Q: How can a binder cover exposed aromatic and aliphatic side chains while also satisfying the polar and acidic groups among them? That is the problem at this site on a bacterial DUF6876 domain-containing protein.

Target: MQTTDINGNTELKTALAGFQGSEQYYRHWLRNIVYTEGVKYLADTAGAYWLIDIVASAQSVPQLKGESFQTWILDVYPDHHAKVYATDGNTTTLYSQEIPYTDFPLDSIKLFLADNVLLLPSEY

Starting nanobody, numbered sequentially along the chain: QLQLVESGGGLVQAGGSLRLSCTASGSTYSMGWFRQGPGKEREFVAYIILSVGLPYYADSVKGRFTISRDNAKNTLYLQMNSLKSEDTAVYYCAAYNYGDDDNEVWGKGTRVTVSS

Folding the sequences together gives this model.
């Protein structure tokens, strides 16, 4: 299991939980999704715009068409290998992508894509 | 100011191949190819997420087109094989850097015409 700096990990988790909604939305440059202030904070702080890019890019795959609600999960392993995957909110995995290396600071993060809005669970 | 210069467009017979190039004047986060056919809106073709090295393709070109890059030359390539008449379009290179403001930049485009 990957161990990150516990103080940095705790502070990031606490900051993310403080996002309760969003007044401003940011358009992804592929123009198929928008994301919240909380997701922008995550991307800026963790260097994780690539995660937003993966979500946006994956919307073109047939398995995700018609899925107005998606749960997106990034799991990071001790060797810095990671897996990003999407479900329909149930047990069914609709999309999965291996990431050979990331320095993402958390062991895992969950995002929701609801009606093309990418948001933190705390903002849902 | 980031600038993008496309090249490699031209006239080609159906079933043929072309390779498009896009040279960037500086570093960028992500690069991709878009195209606009006659009377159509600009549509996504291929995209590469440079920080993790992941390519993505539109369904209509998957298996026929390959996106790649040469980091030393800041050059993005699109290898187009098994071309079809519906691939006729102006092909645009685009680049994007995240920040506080919108950081997308577009080239002038290069025309590809596929004749039957």
């Amino acid at each position: 299991m990957q161990t990150t700096d516990i103080n940095g990990n705790t502070e990031l988790k606490t900051a993310l939980a403080g996002f309760q909604g969003s007044e401003q939305y940011y358009r992804h440059w592929l123009r198929n999704i928008v994301y919240t202030e909380g997701v922008k904070y995550l991307a800026d702080t963790a260097g994780a715009y690539w995660l937003i890019d993966i979500v946006a890019s994956a919307q073109s795959v047939p398995q995700l068409k018609g899925e107005s609600f998606q749960t997106w999960i990034l799991d990071v392993y001790p060797d810095h290998h990671a897996k990003v995957y999407a479900t329909d909110g149930n047990t069914t995995t609709l999309y999965s992508q291996e990431i050979p290396y990331t320095d993402f600071p958390l062991d895992s993060i969950k995002l929701f894509l609801a009606d093309n809005v990418l948001l933190l669970p705390s903002e849902y | 100011q980031l600038q993008l210069v496309e090249s490699g467009g031209g006239l080609v017979q159906a079933g043929g191949s072309l390779r498009l190039s896009c040279t960037a004047s500086g570093s960028t986060y992500s690069m991709g190819w878009f195209r606009q056919g006659p009377g159509k809106e600009r549509e996504f073709v291929a995209y590469i997420i440079l920080s993790v090295g992941l390519p993505y393709y539109a369904d209509s070109v998957k298996g026929r087109f390959t996106i790649s890059r040469d980091n030393a030359k800041n050059t993005l390539y699109l290898q187009m094989n098994s071309l079809k008449s519906e691939d006729t379009a102006v092909y645009y290179c685009a680049a994007y850097n995240y920040g506080d403001d919108d950081n997308e930049v577009w080239g002038k485009g290069t025309r590809v015409t596929v004749s039957s």

A: Burying greasy surface is generally favorable, but polar groups stripped of water need new partners. Every structure and binding outcome here is a computed prediction, not a measurement.

Q: Does Y47R+L54I reduce the binder's affinity for the target?

A: Yes, predicted affinity decreases, so the starting design remains the running best. Binder Tyr47 lies against target Trp29, Leu30 and Asp53, hydrogen bonding to Trp29 and Asp53, while binder Leu54 meets target Ile54 and Gln97. The variant cannot be placed reliably, and neither mutation can be blamed alone.

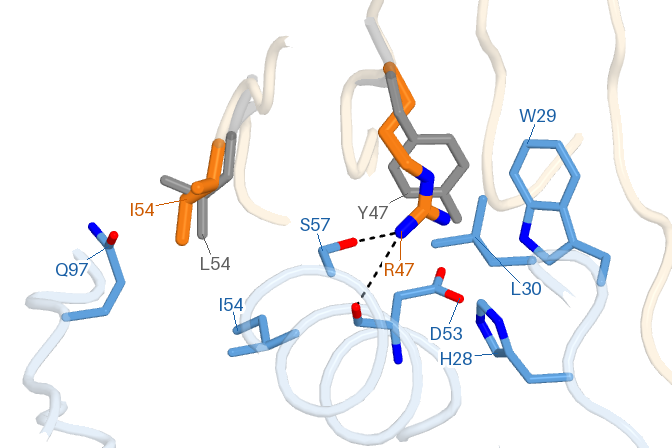
Y47R+L54I near target Trp29, Asp53 and Gln97, with old side chains gray, new ones orange and target residues blue. The close-ups each come from a single predicted structure, whose polar contacts are dashed; the text counts only contacts that most of the models share.

Q: Claim: Y29S binds better than the running best. Agree or disagree?

A: Disagree; it is predicted to be about equal and is not kept. Binder Tyr29 rests on target Tyr49 and Trp50 and hydrogen bonds to the Trp50 backbone. Serine makes no lasting contact, suggesting those interactions are dispensable.

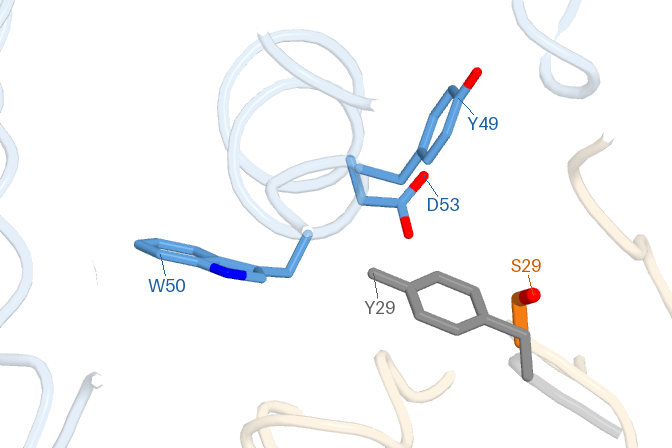
Y29S beside target Tyr49 and Trp50.

Q: Does Y98V still hold onto the target as well as before?

A: No, its modeled hold is far weaker. Binder Tyr98 hydrogen bonds to target His28 and Asp53 and packs against Tyr49 and Asp53. Valine lacks both the reach and the hydroxyl, which may explain why no dependable complex emerges.

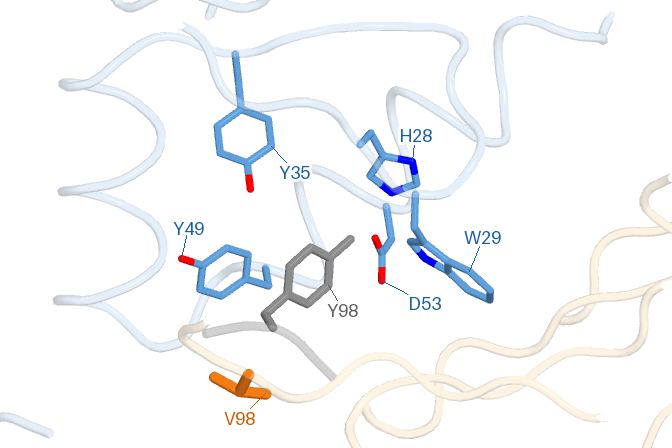
Y98V with target His28, Tyr49 and Asp53.

Q: Estimate whether Y96F+Y98F improves, impairs or maintains binding.

A: It is expected to impair binding greatly, and the placement is uncertain. Binder Tyr96 normally leans on target Trp29. Both rings survive, so the missing hydroxyls probably matter, plausibly through binder Tyr98's hydrogen bonds, though this step does not separate them.

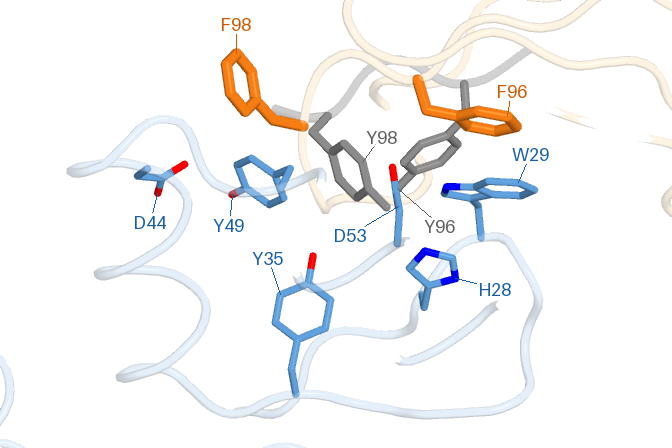
Y96F+Y98F near target His28, Trp29 and Asp53.

Q: Would G32E help or hurt the interaction?

A: Hurt, in the prediction. Binder Gly32 only grazes target Trp29, whereas glutamate hydrogen bonds to target Ser60 in a shifted pose. New contacts reach target Val61, Tyr95 and Gln97, but binder Phe34 and Tyr47 stop packing against Trp29, and binder Ser30 loses its bond to target Asp53. That looks like a poor trade.

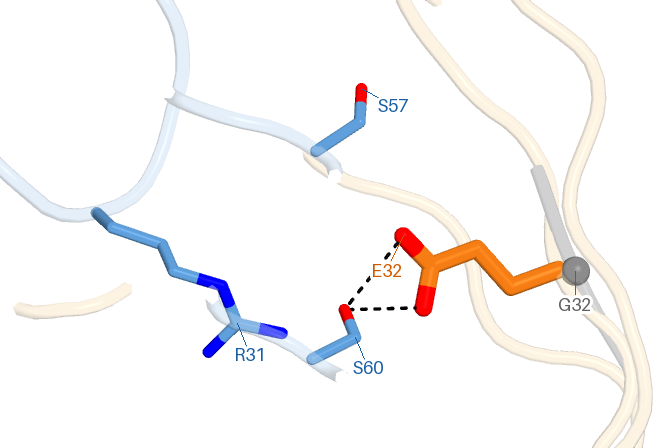
G32E near target Ser57 and Ser60, with the old binder overlaid on the new pose.

Q: Sort S30I into one of three bins: stronger binder, weaker binder or no change.

A: Stronger binder, as modeled, and it becomes the running best. Binder Ser30's hydrogen bond to target Asp53 gives way to isoleucine packing against Trp29 and Asp53. Binder Val52 also gains target Ile99, while binder Tyr47 leaves Asp53. Covering the indole with a nonpolar side chain may outweigh the lost hydrogen bonds.

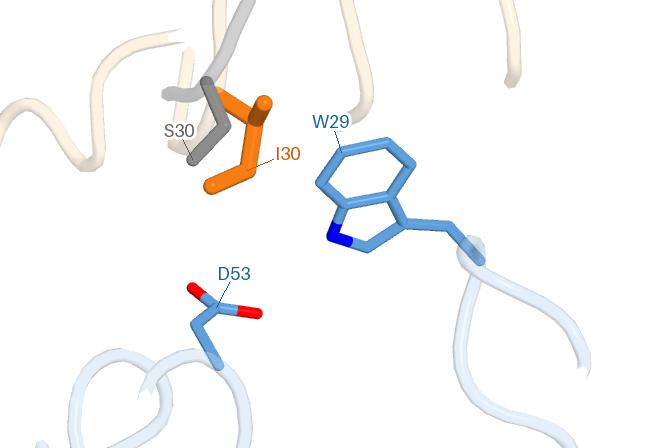
S30I beside target Trp29 and Asp53.

Q: Does I30W+Y98T reduce affinity?

A: Yes, computed affinity falls sharply. The binder sits differently, with its Trp30 against target Trp29 and Ser57. Binder Thr98 merely brushes Trp29, without tyrosine's bonds to target His28 and Asp53. Added bulk, lost bonds or both could be responsible.

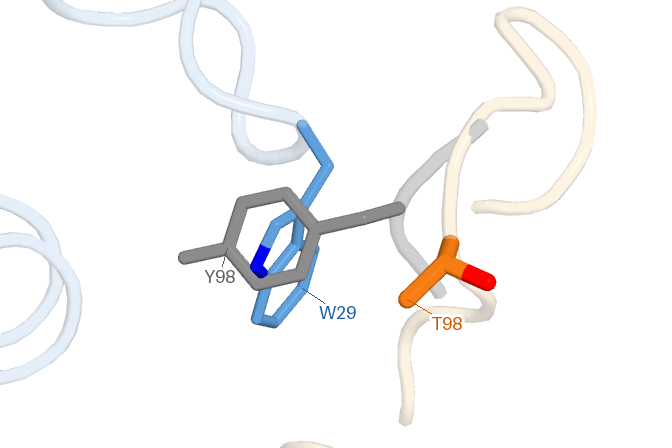
Y98T near target Trp29, with the old binder overlaid on the new pose.

Q: Claim: Y56F+Y96G beats the running best. Agree?

A: Disagree; predicted binding is far worse. Binder Phe56 keeps tyrosine's contact with target Ser57 and adds target Ile54 and Ala58. However, binder Gly96 scarcely reaches target Trp29, and binder Tyr98 loses its bond to target His28. Removing a ring from beside Trp29 is a plausible cause, though not isolated.

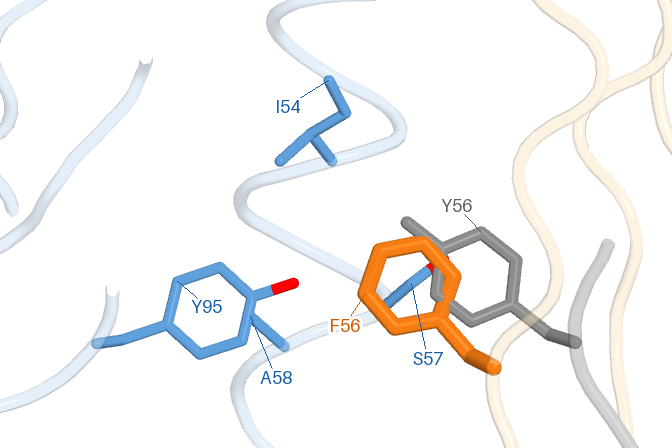
Y56F with target Ile54, Ser57 and Ala58.

Q: Does G99Y hold on as well as before?

A: No, it is predicted to hold less well. Binder Gly99 has no stable partner in the running best, and tyrosine adds packing against target Tyr49. The contacts do not explain the decline.

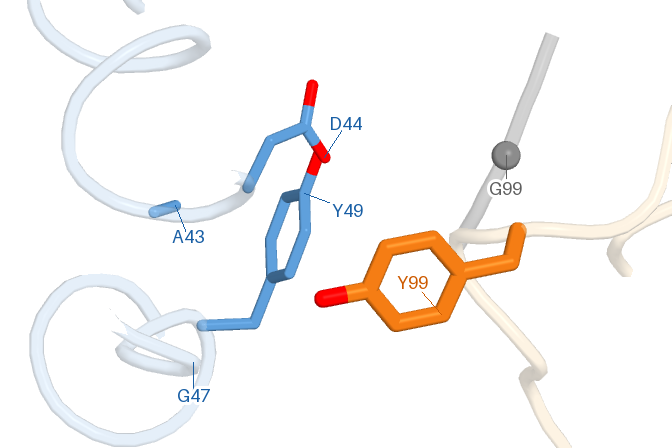
G99Y near target Asp44 and Tyr49.

Q: Is Y47T+Y96V likely to improve, impair or maintain binding?

A: Impair it severely, according to the model. Binder Tyr47 now covers target Trp29 and Leu30 and hydrogen bonds to Ser57, whereas threonine hardly reaches the surface. Binder Val96 still meets Trp29. Fresh packing elsewhere, on target Leu30 and Ala58, apparently cannot replace the rings.

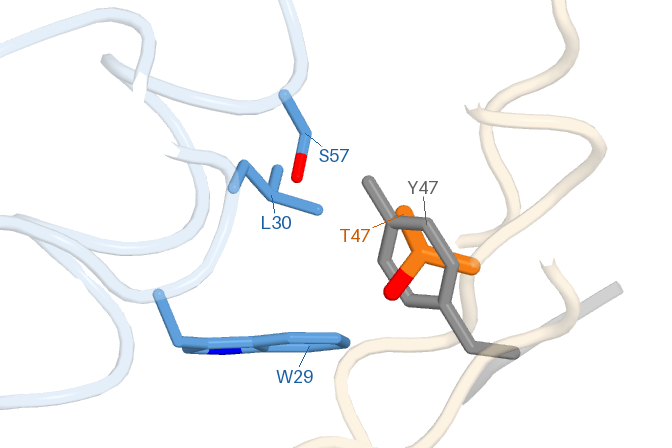
Y47T with target Trp29, Leu30 and Ser57.

Q: Would L54I+Y98E help or hurt?

A: It is predicted to hurt badly, leaving no trustworthy pose. Binder Leu54's packing on target Ile54 and Gln97 may change, and glutamate would bring negative charge to where binder Tyr98 bonds with target Asp53. Repulsion could compound the loss of tyrosine.

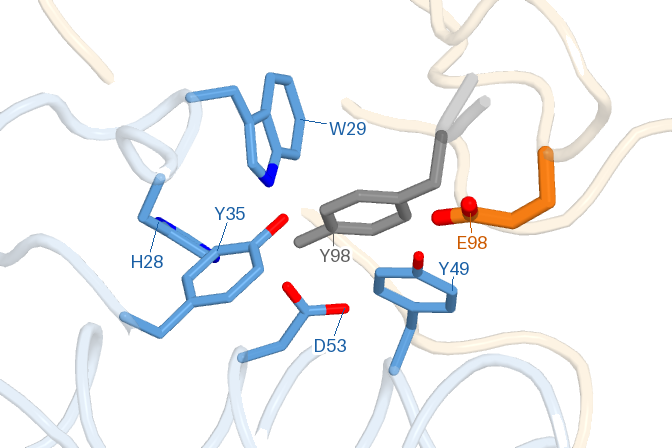
Y98E near target His28, Tyr49 and Asp53.

Q: Which bin takes I49L+Y98W: stronger, weaker or unchanged?

A: Much weaker, by prediction, with no reliable placement. Binder Ile49 nestles against target Trp50, Asp53 and Ile54, and leucine branches differently. Tryptophan keeps binder position 98 aromatic but is larger and lacks the hydroxyl. Similar chemistry seems insufficient at one or both positions.

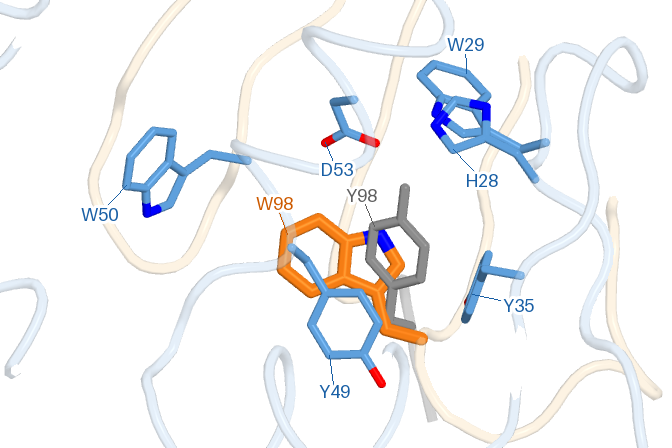
Y98W among target His28, Tyr49 and Asp53.

Q: Does Y29S+L54I reduce affinity?

A: No, predicted affinity increases, and both mutations join S30I in the running best. Binder Ser29 gives up tyrosine's contact with target Tyr49, while binder Ile54 keeps target Gln97 but loses target Ile54. These losses do not account for the gain. Y29S alone is about neutral in the starting design, but the background now differs, so the credit stays with the pair.

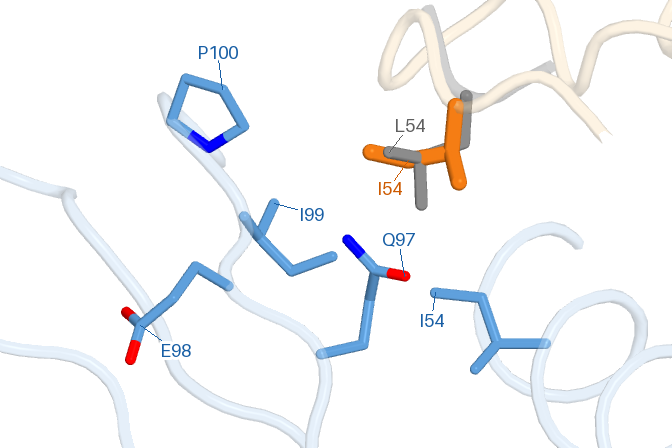
L54I beside target Ile54 and Gln97.

Q: Claim: Y47W+Y56R binds better than the running best. Agree or disagree?

A: Disagree; modeled binding is far worse. Binder Trp47 touches target Trp29, Asp53 and Ser57 but lacks tyrosine's Leu30 contact and Ser57 hydrogen bond. Binder Arg56 stays against Ser57 and adds hydrogen bonds to target Ser57, Tyr95 and Gln97. These may not repay the cost of desolvating arginine or reshaping the fit around Trp29.

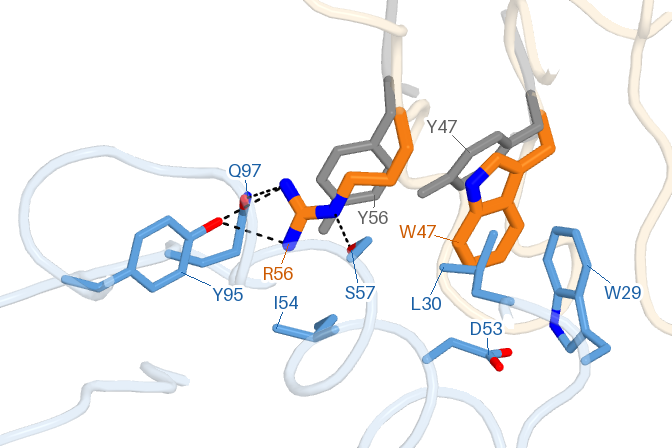
Y47W+Y56R with target Trp29, Ser57, Tyr95 and Gln97.

Q: Does I30L+V52K still hold on as well?

A: No, its predicted grip is much poorer. Binder Leu30 retains target Trp29 and Asp53, while binder Lys52 retains target Trp50 and Ile99 and adds a hydrogen bond to the Tyr101 backbone. The contacts show no obvious loss, though a charge on nonpolar surface or altered branching could be costly.

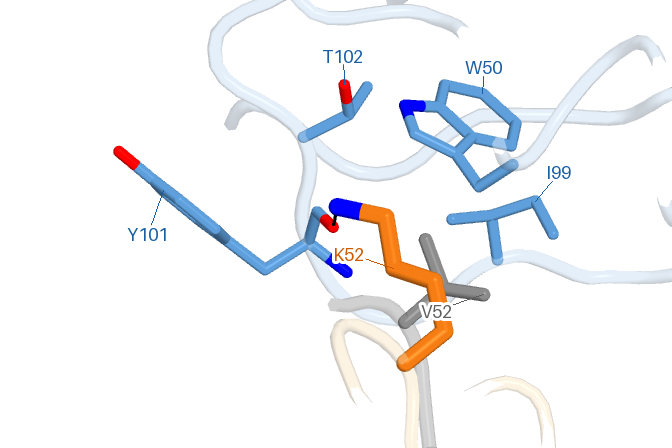
V52K near target Trp50, Ile99 and Tyr101.

Q: Estimate whether I49R improves, impairs or maintains binding.

A: It is expected to impair binding greatly, and no convincing pose emerges. Binder Ile49 fits against target Trp50, Asp53 and Ile54. Despite the nearby acid, this largely hydrophobic spot probably cannot accommodate a long, charged side chain.

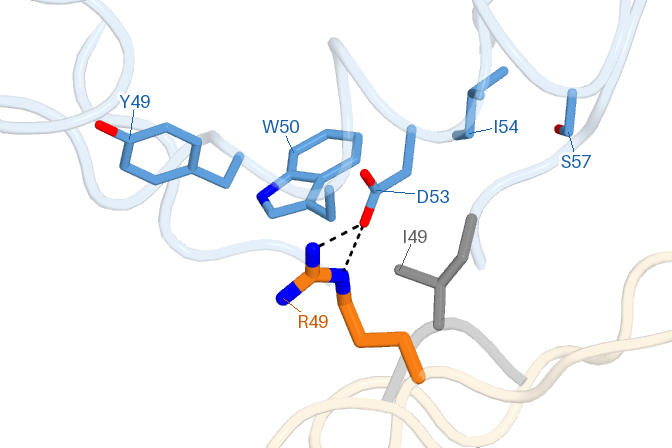
I49R with target Trp50, Asp53 and Ile54.

Q: Would G99Y+N103K help or hurt?

A: Help, in the prediction, and both are kept. Binder Tyr99 adds the packing against target Tyr49 that glycine lacks, while binder position 103 makes no persistent contact before or after. G99Y alone fares worse in the earlier background, so context seems to matter. Lysine might contribute longer-range electrostatics, or removing binder Tyr29 might have freed Tyr49, but no step isolates either idea.

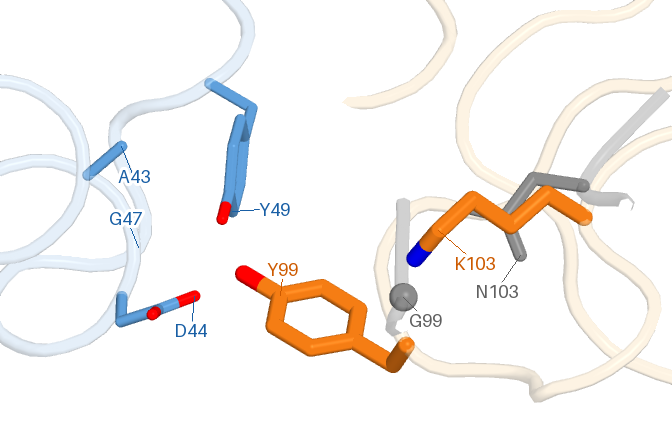
G99Y+N103K near target Asp44 and Tyr49.

Q: Which design is best overall?

A: The one carrying Y29S+S30I+L54I+G99Y+N103K, which is predicted to bind far better than the start, with a confidently modeled interface.

Its sequence: QLQLVESGGGLVQAGGSLRLSCTASGSTSIMGWFRQGPGKEREFVAYIILSVGIPYYADSVKGRFTISRDNAKNTLYLQMNSLKSEDTAVYYCAAYNYYDDDKEVWGKGTRVTVSS

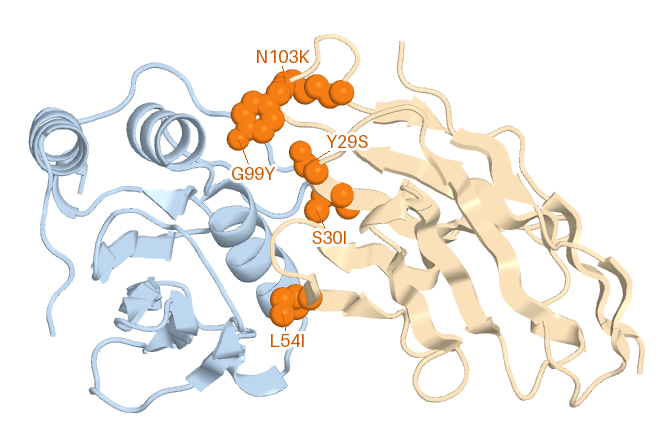
The whole final complex, with the target pale blue, the binder pale orange and side chains that differ from the start as orange spheres.

Q: What does this target want from a binder?

A: The predictions favor tyrosine at binder position 98, combining packing on target Tyr49 with hydrogen bonds to His28 and Asp53. Every variant replacing it fares far worse, although only valine is tried alone. They also favor surrounding target Trp29 with binder Ile30, Tyr47 and Tyr96, with Tyr47 hydrogen bonding to target Ser57.

Compact hydrophobic side chains, binder Ile49 and Val52, suit the surface around target Trp50. Binder Ile54 and Tyr56 meet target Gln97 and Ser57, respectively, and binder Tyr99 is favored only in the company of the other retained mutations.

The models argue against charge at binder position 49 or glutamate at 32. Less directly, paired mutations caution against lysine at 52 and against replacing the tyrosines around target Trp29. Extra hydrogen bonds alone do not ensure better predicted binding.